Tuning a minibinder against an HTH cro/C1-type domain-containing protein

The target is an HTH cro/C1-type domain-containing protein, or possibly one domain of it: MSRTAMNPAKAALTKSLRREAGRWLKSAREAAGLTQAELAERMGLRYYTFVSQVENGLGRVPIETQAIWARTLGLDPGPFARTLLRYYEPELHRLLFEDGVDAGDAPLAAQA

The starting design is a 63-residue minibinder: NEIKLDPDERRAFREFKRILKRDRERAAASGSEEAAAEVEKLKYEFLYIHEDDPKLVELRLKA

A model of the two together, with the target as the first chain:
């Protein structure tokens, strides 16, 4: 997907999926018993508001930092990154991991 | 500038600017060059979650 131009339907889907990822990340943080500030501190972020913005779907976790997010949340980095790939790059996730690219996508699990 | 933001982008940028302004004022009151330099790191941390949004990348340079 090109980052220079995106049609309106894809832009809306991207925002919706970032909100879903944010809810999933919030649930993972809460399961780890961490506040947003504690999570940010452990990851070396000065401003915890960026954790808040990711959880609200206003931004995304960059690929370069997903391993540290996973470890800080007590999760395995591989499955963590794969879950985020389903939200952030659903076409790539479908091509790499889902049965039959013509069969439709399985729904994303809210507790994953 | 004349870069138009959608509502989510506007909310994210407004929060970034509010924190940057607040912390610049605090650093100035402290008189510490180290504190002032630390505040400017917010511009790089903003990219932590917005690096794929060219509008926000450009606008943070002007904040």
């Amino acid at each position: 997907m090109s980052r220079t131009a995106m049609n309106p339907a894809k832009a809306a889907l991207t925002k919706s999926l970032r909100r879903e990822a944010g809810r999933w990340l919030k649930s993972a943080r809460e399961a780890a018993g961490l506040t947003q500030a504690e999570l940010a501190e452990r990851m070396g972020l000065r401003y915890y508001t960026f954790v808040s913005q990711v959880e609200n779907g206003l931004g995304r976790v960059p690929i370069e930092t997903q391993a540290i997010w996973a470890r800080t949340l007590g999760l395995d980095p591989g499955p963590f990154a794969r879950t985020l790939l389903r939200y952030y790059e659903p076409e790539l996730h479908r091509l790499l991991f889902e049965d039959g690219v013509d069969a439709g996508d399985a729904p994303l699990a809210a507790q994953a | 500038n004349e870069i138009k933001l959608d509502p989510d982008e506007r909310r994210a940028f407004r929060e970034f600017k509010r924190i940057l302004k607040r912390d610049r004022e605090r650093a100035a009151a402290s008189g510490s060059e180290e504190a002032a330099a630390e505040v400017e790191k917010l511009k790089y941390e903003f990219l932590y979650i917005h690096e794929d949004d060219p509008k926000l990348v450009e606008l943070r340079l002007k904040a």

The site combines the target's nonpolar L45, Y47, F50, V54, L58, P62 and W69 with polar T49 and Q53 and basic K15, R18, R46 and R60. The binder's first helix runs past target L58, T49 and Y47, while its second gathers around target F50. All structures and binding effects described here are computed, not measured. Each design mutates the best binder so far, called the parent sequence.

The first design combines I49M and D52W and is a poorer predicted binder. In the parent, I49 of the second helix touches target F50, Q53, V54 and G59, and loop residue D52 forms a salt bridge with target R18. The mutant cannot be placed reliably, and either change could be responsible. Neither is kept.

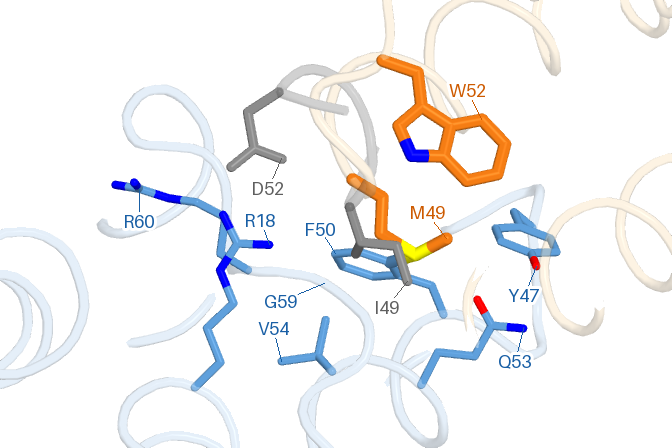
I49M and D52W near target R18, F50, V54 and R60, with old side chains gray, new ones orange and target residues blue. Dashes in these pictures mark polar contacts in a single prediction; the discussion ignores those that don't recur across predictions.

A12V with Y48M is predicted to bind better. In the first helix, A12 offers only a backbone hydrogen bond to target Q53, whereas valine rests against both Q53 and L58. In the second, methionine gives up tyrosine's contacts with target L45, T65 and W69 and meets P62. Better nonpolar fit at either position could explain the gain. This design becomes the parent sequence.

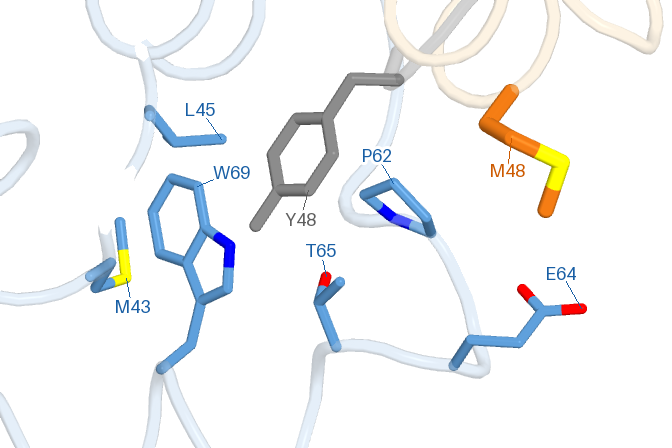
Y48M among target L45, P62, T65 and W69.

E45I is predicted to weaken binding greatly. Binder E45 lies along target L45 and F50, and in the starting complex it also hydrogen bonds to the backbone of target R46 and Y47. Isoleucine branches near the backbone and has no polar tip, so it may suit this loop poorly, though no dependable structure shows how. The parent keeps E45.

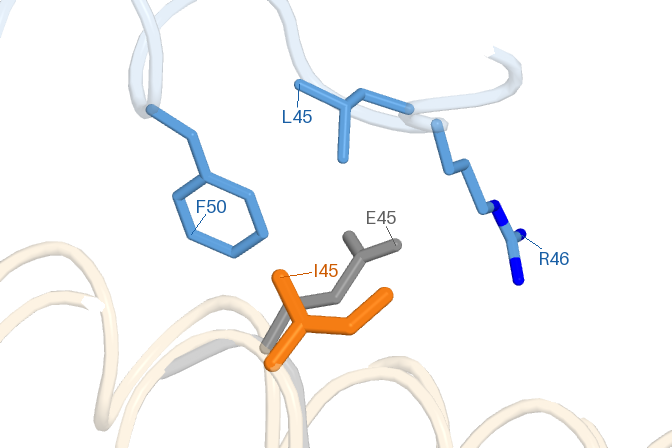
E45I beside target L45, R46 and F50.

Pairing D8M with L42I is predicted to be harmful. Methionine in the first helix still touches target L58 but cannot replace the salt bridge from D8 to target K15. In the second helix, position 42 shifts from target Y47 and F50 to R46 and Y47. Losing either the charge pair or the F50 contact may matter, and both mutations are dropped.

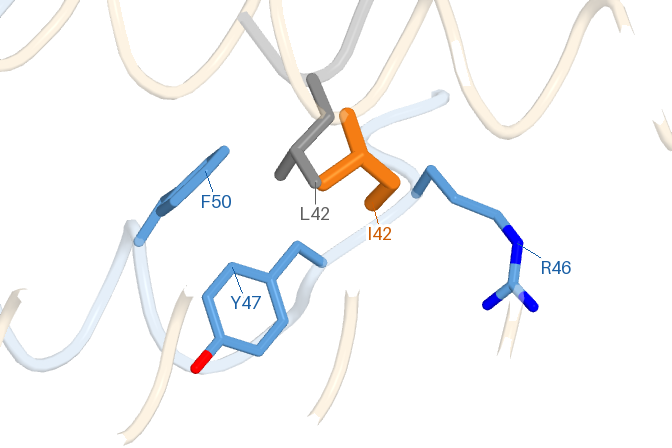
L42I with target R46, Y47 and F50.

I49F gives a far better predicted binder. Phenylalanine retains isoleucine's contacts with target F50 and V54, leaves Q53, and extends to L45, P62 and W69. The larger, flat ring appears to fill a hydrophobic pocket that isoleucine only partly occupies. As the sole mutation it earns the credit, and it joins the parent sequence.

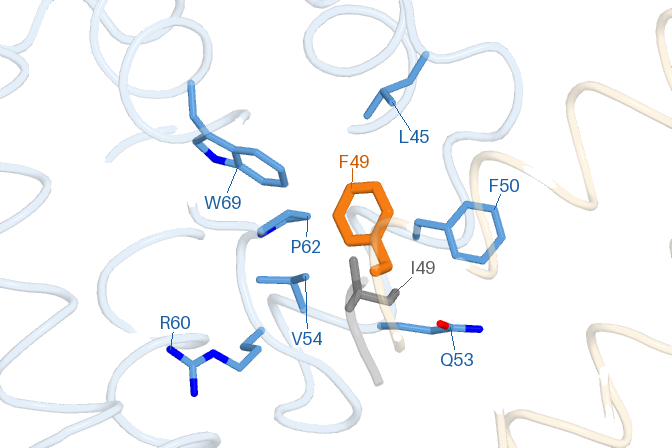
I49F among target L45, F50, V54, P62 and W69.

With L42R and F49A, the design is much less likely to bind, by the model. No trustworthy complex emerges, but alanine would presumably leave the pocket empty, while arginine would bring a charge to where leucine covers target Y47 and F50. The parent is unchanged.

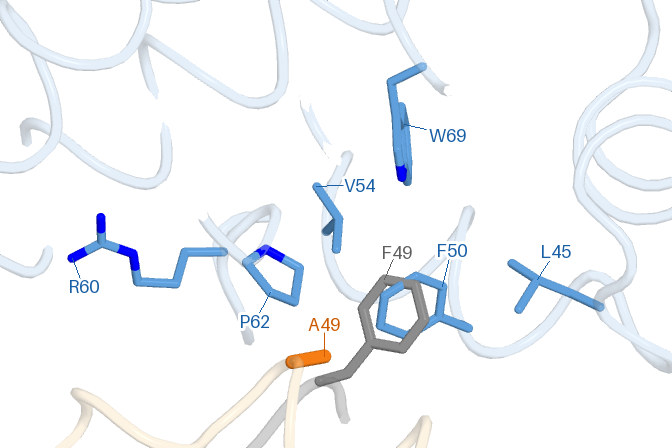
F49A with target L45, F50, V54, P62 and W69.

F49L together with D53K is predicted to bind far worse. Leucine touches target Y47, F50, Q53 and G59 but misses L45, V54, P62 and W69, suggesting that hydrophobicity without the ring's shape is insufficient. Binder D53, in a loop, has no steady partner; lysine there hydrogen bonds to the backbone of target L58 but approaches the similarly charged R18. Both mutations may contribute, and neither is retained.

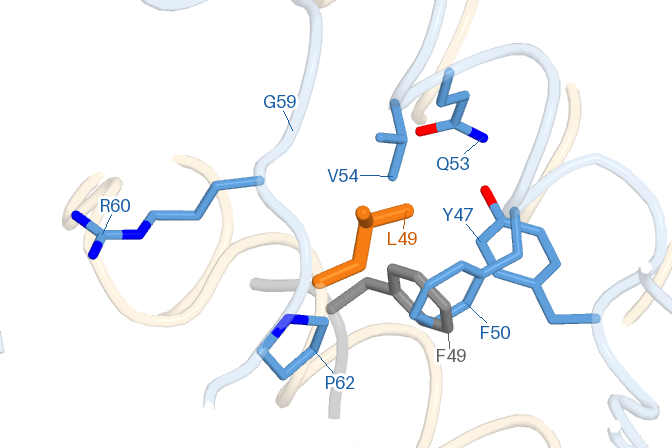
F49L near target Y47, F50, Q53 and G59.

E15T with D52H is predicted to be harmless, though no improvement. Threonine in the first helix scarcely reaches target T49 and Q53, with which glutamate forms hydrogen bonds. Histidine stays against target R60 but loses aspartate's salt bridges to R18 and R60. These polar links seem to add little net benefit, perhaps because water competes for them. The parent stays as it is.

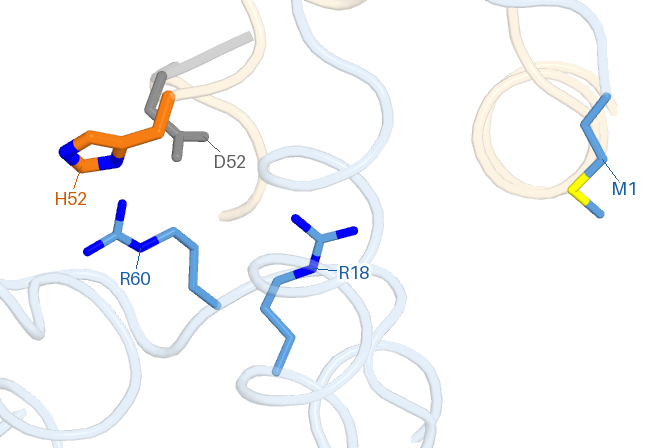
D52H beside target R18 and R60.

The combination of R11M and D52W is predicted to be very harmful. In the parent, R11 leans on target L58 and D52 pairs with target R18 and R60; the mutant's placement is uncertain. Since histidine at 52 appears tolerated, lost salt bridges alone are an unlikely cause. Tryptophan's bulk, common to this design and the first, is a suspect, although R11M cannot be cleared. Both are discarded.

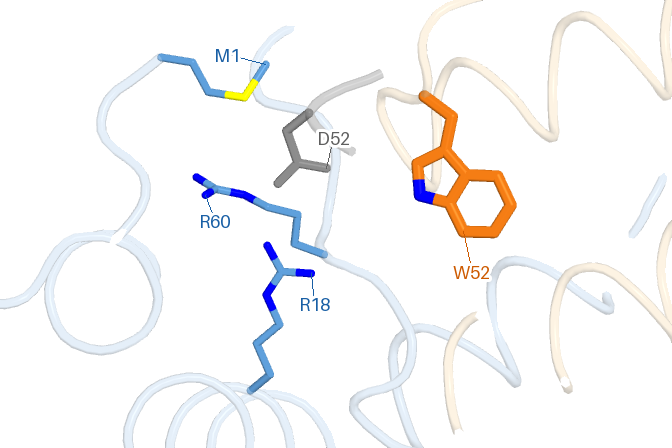
D52W laid onto the parent's pose, near target R18 and R60.

L42Y with F49V makes a much poorer predicted binder. Tyrosine preserves leucine's contacts with target Y47 and F50. Valine meets target F50, G59 and P62 but falls short of L45, V54 and W69. An underfilled pocket would fit the other results at position 49, although contacts also shift elsewhere and L42Y may share the blame. The parent keeps L42 and F49.

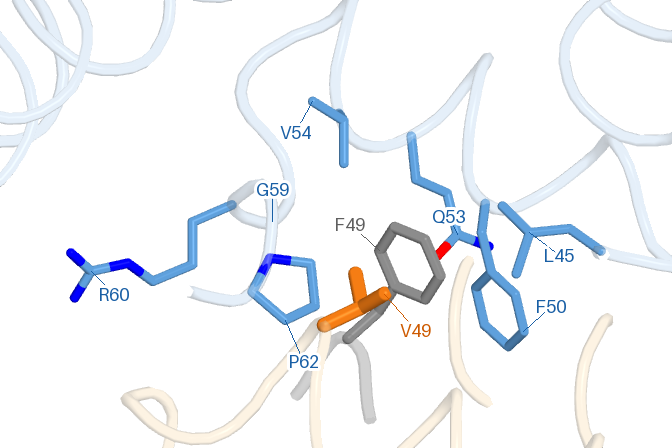
F49V among target L45, F50, V54, G59 and P62.

I19M and E38D together are predicted to strengthen binding. Methionine in the first helix adds target F50 to isoleucine's contacts with Y47 and T49. In the second helix, the shorter aspartate keeps the salt bridge to target R46, while its backbone hydrogen bond moves from target Y47 to R46. Binder D23 also gains a salt bridge to that arginine, and binder R22 settles against target Y47. Both mutations enter the parent sequence.

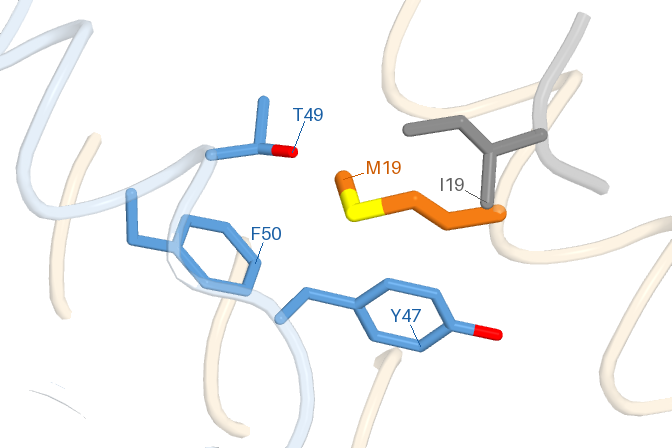
I19M beside target Y47, T49 and F50.

A design carrying D8M and D38W is far less likely to bind, by the model. It removes acids that pair with target K15 and R46, and puts a bulky ring in place of the compact D38. Lost charge complementarity is plausible, but there is no reliable bound structure to confirm it. Both aspartates stay.

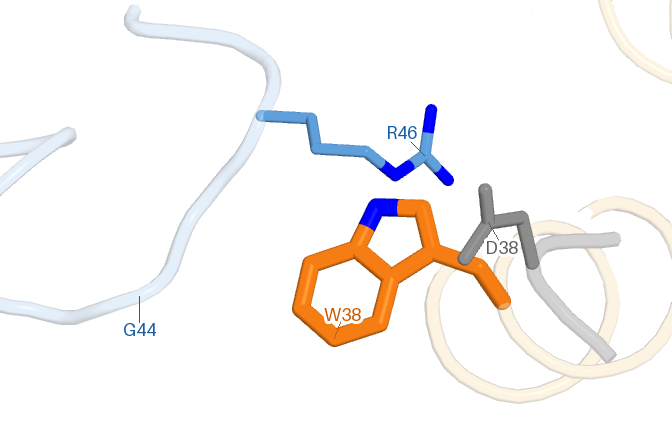
D38W laid onto the parent's pose, beside target G44 and R46.

L42M with H50N is predicted to bind worse. Methionine keeps leucine's contacts with target Y47 and F50 and adds R46. Asparagine, at the end of the second helix, loses histidine's hydrogen bond to target Q53 and finds no lasting partner. Polar links from binder F49 and D52 to target R60 also disappear. These losses may outweigh the added contacts, and the design is set aside.

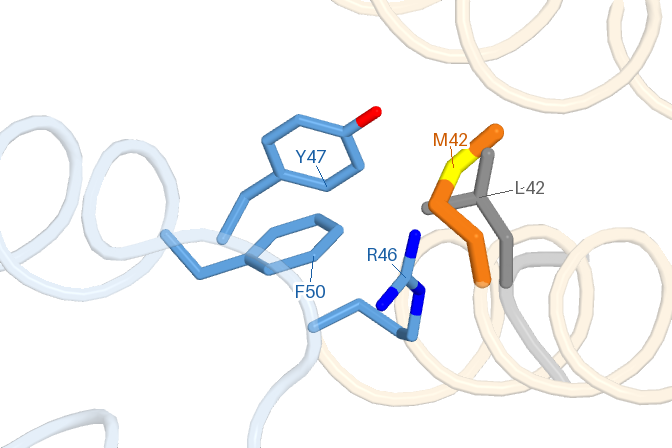
L42M with target R46, Y47 and F50.

The reversion M19I is predicted to be harmless, leaving binding about the same. Isoleucine still touches target Y47 and T49, but its reach excludes F50, and the salt bridge from binder D23 to target R46 goes too. Because D38 remains, the earlier paired gain probably owes more to E38D than to I19M. The parent retains M19.

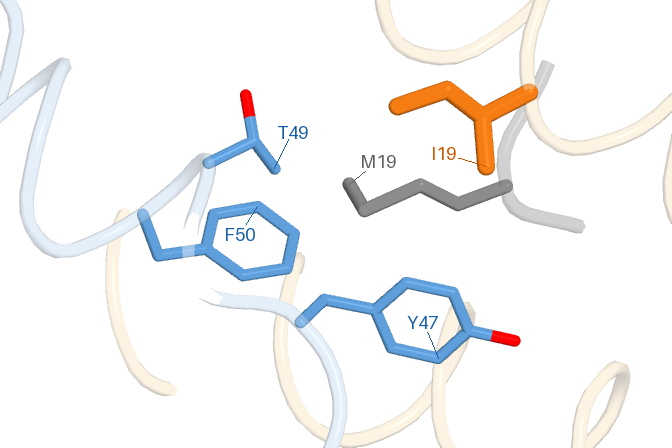
M19I beside target Y47, T49 and F50.

D6W plus D8Y is predicted to weaken binding. Both aspartates, one in the opening loop and one in the first helix, form salt bridges with target K15. Tryptophan makes no steady contact, and tyrosine keeps only the contact with target L58. This edge of the site seems to reward negative charge over aromatic surface, and neither mutation is kept.

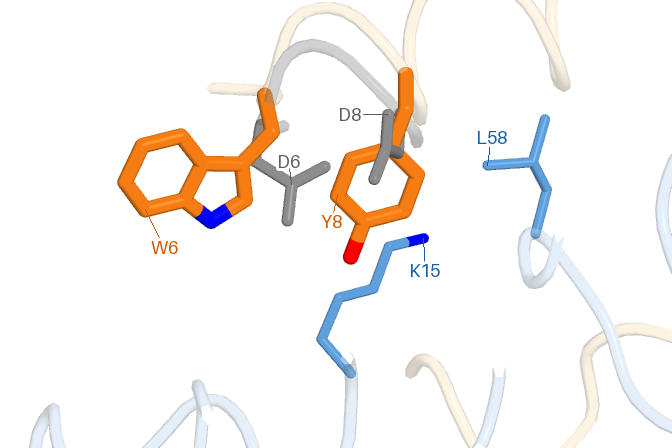
D6W and D8Y near target K15 and L58.

L42V with F46K yields a far poorer predicted binder. In the parent's second helix, L42 and F46 both press against target F50, and L42 also covers target Y47. Shortening one and charging the other probably disrupts this hydrophobic cluster, though the mutant's position is too uncertain to tell. The parent stands.

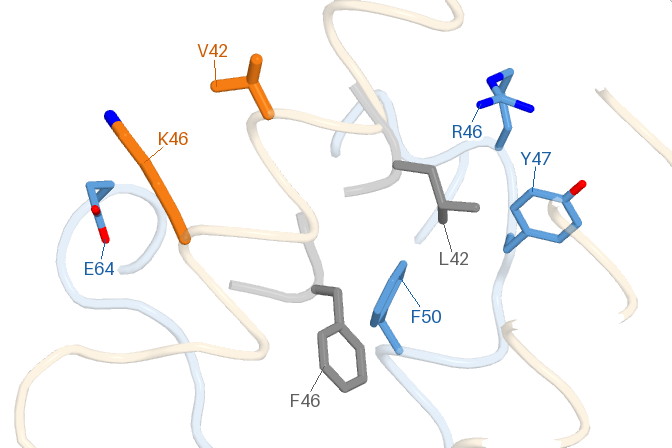
L42V and F46K laid onto the parent's pose, with target R46, Y47, F50 and E64.

The best design carries A12V, I19M, E38D, Y48M and I49F, has a confidently modelled interface, and is predicted to bind far better than the start: NEIKLDPDERRVFREFKRMLKRDRERAAASGSEEAAADVEKLKYEFLMFHEDDPKLVELRLKA

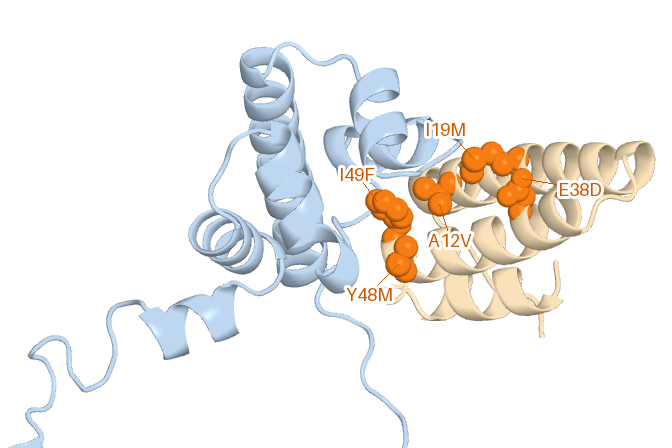
The final complex, with the target pale blue, the binder pale orange and side chains that differ from the start as orange spheres.

The predictions favor, above all, phenylalanine at binder position 49, reaching target L45, F50, V54, P62 and W69. Around it they favor nonpolar L42 and F46 against target F50, and glutamate over isoleucine at 45. V12 and M48 are supported as a pair, and H50 may be worth keeping for its hydrogen bond to target Q53. At the edges, they favor acids facing the target's bases: aspartate at 38 for R46, and at 6 and 8 for K15.

Binder position 19 accepts isoleucine or methionine, and T15 with H52 is tolerated. The predictions argue against aliphatic replacements at 49, positive charge at 42 or 46, and large aromatics in place of the acids at 6, 8, 38 and 52, although most of these warnings rest on paired mutations.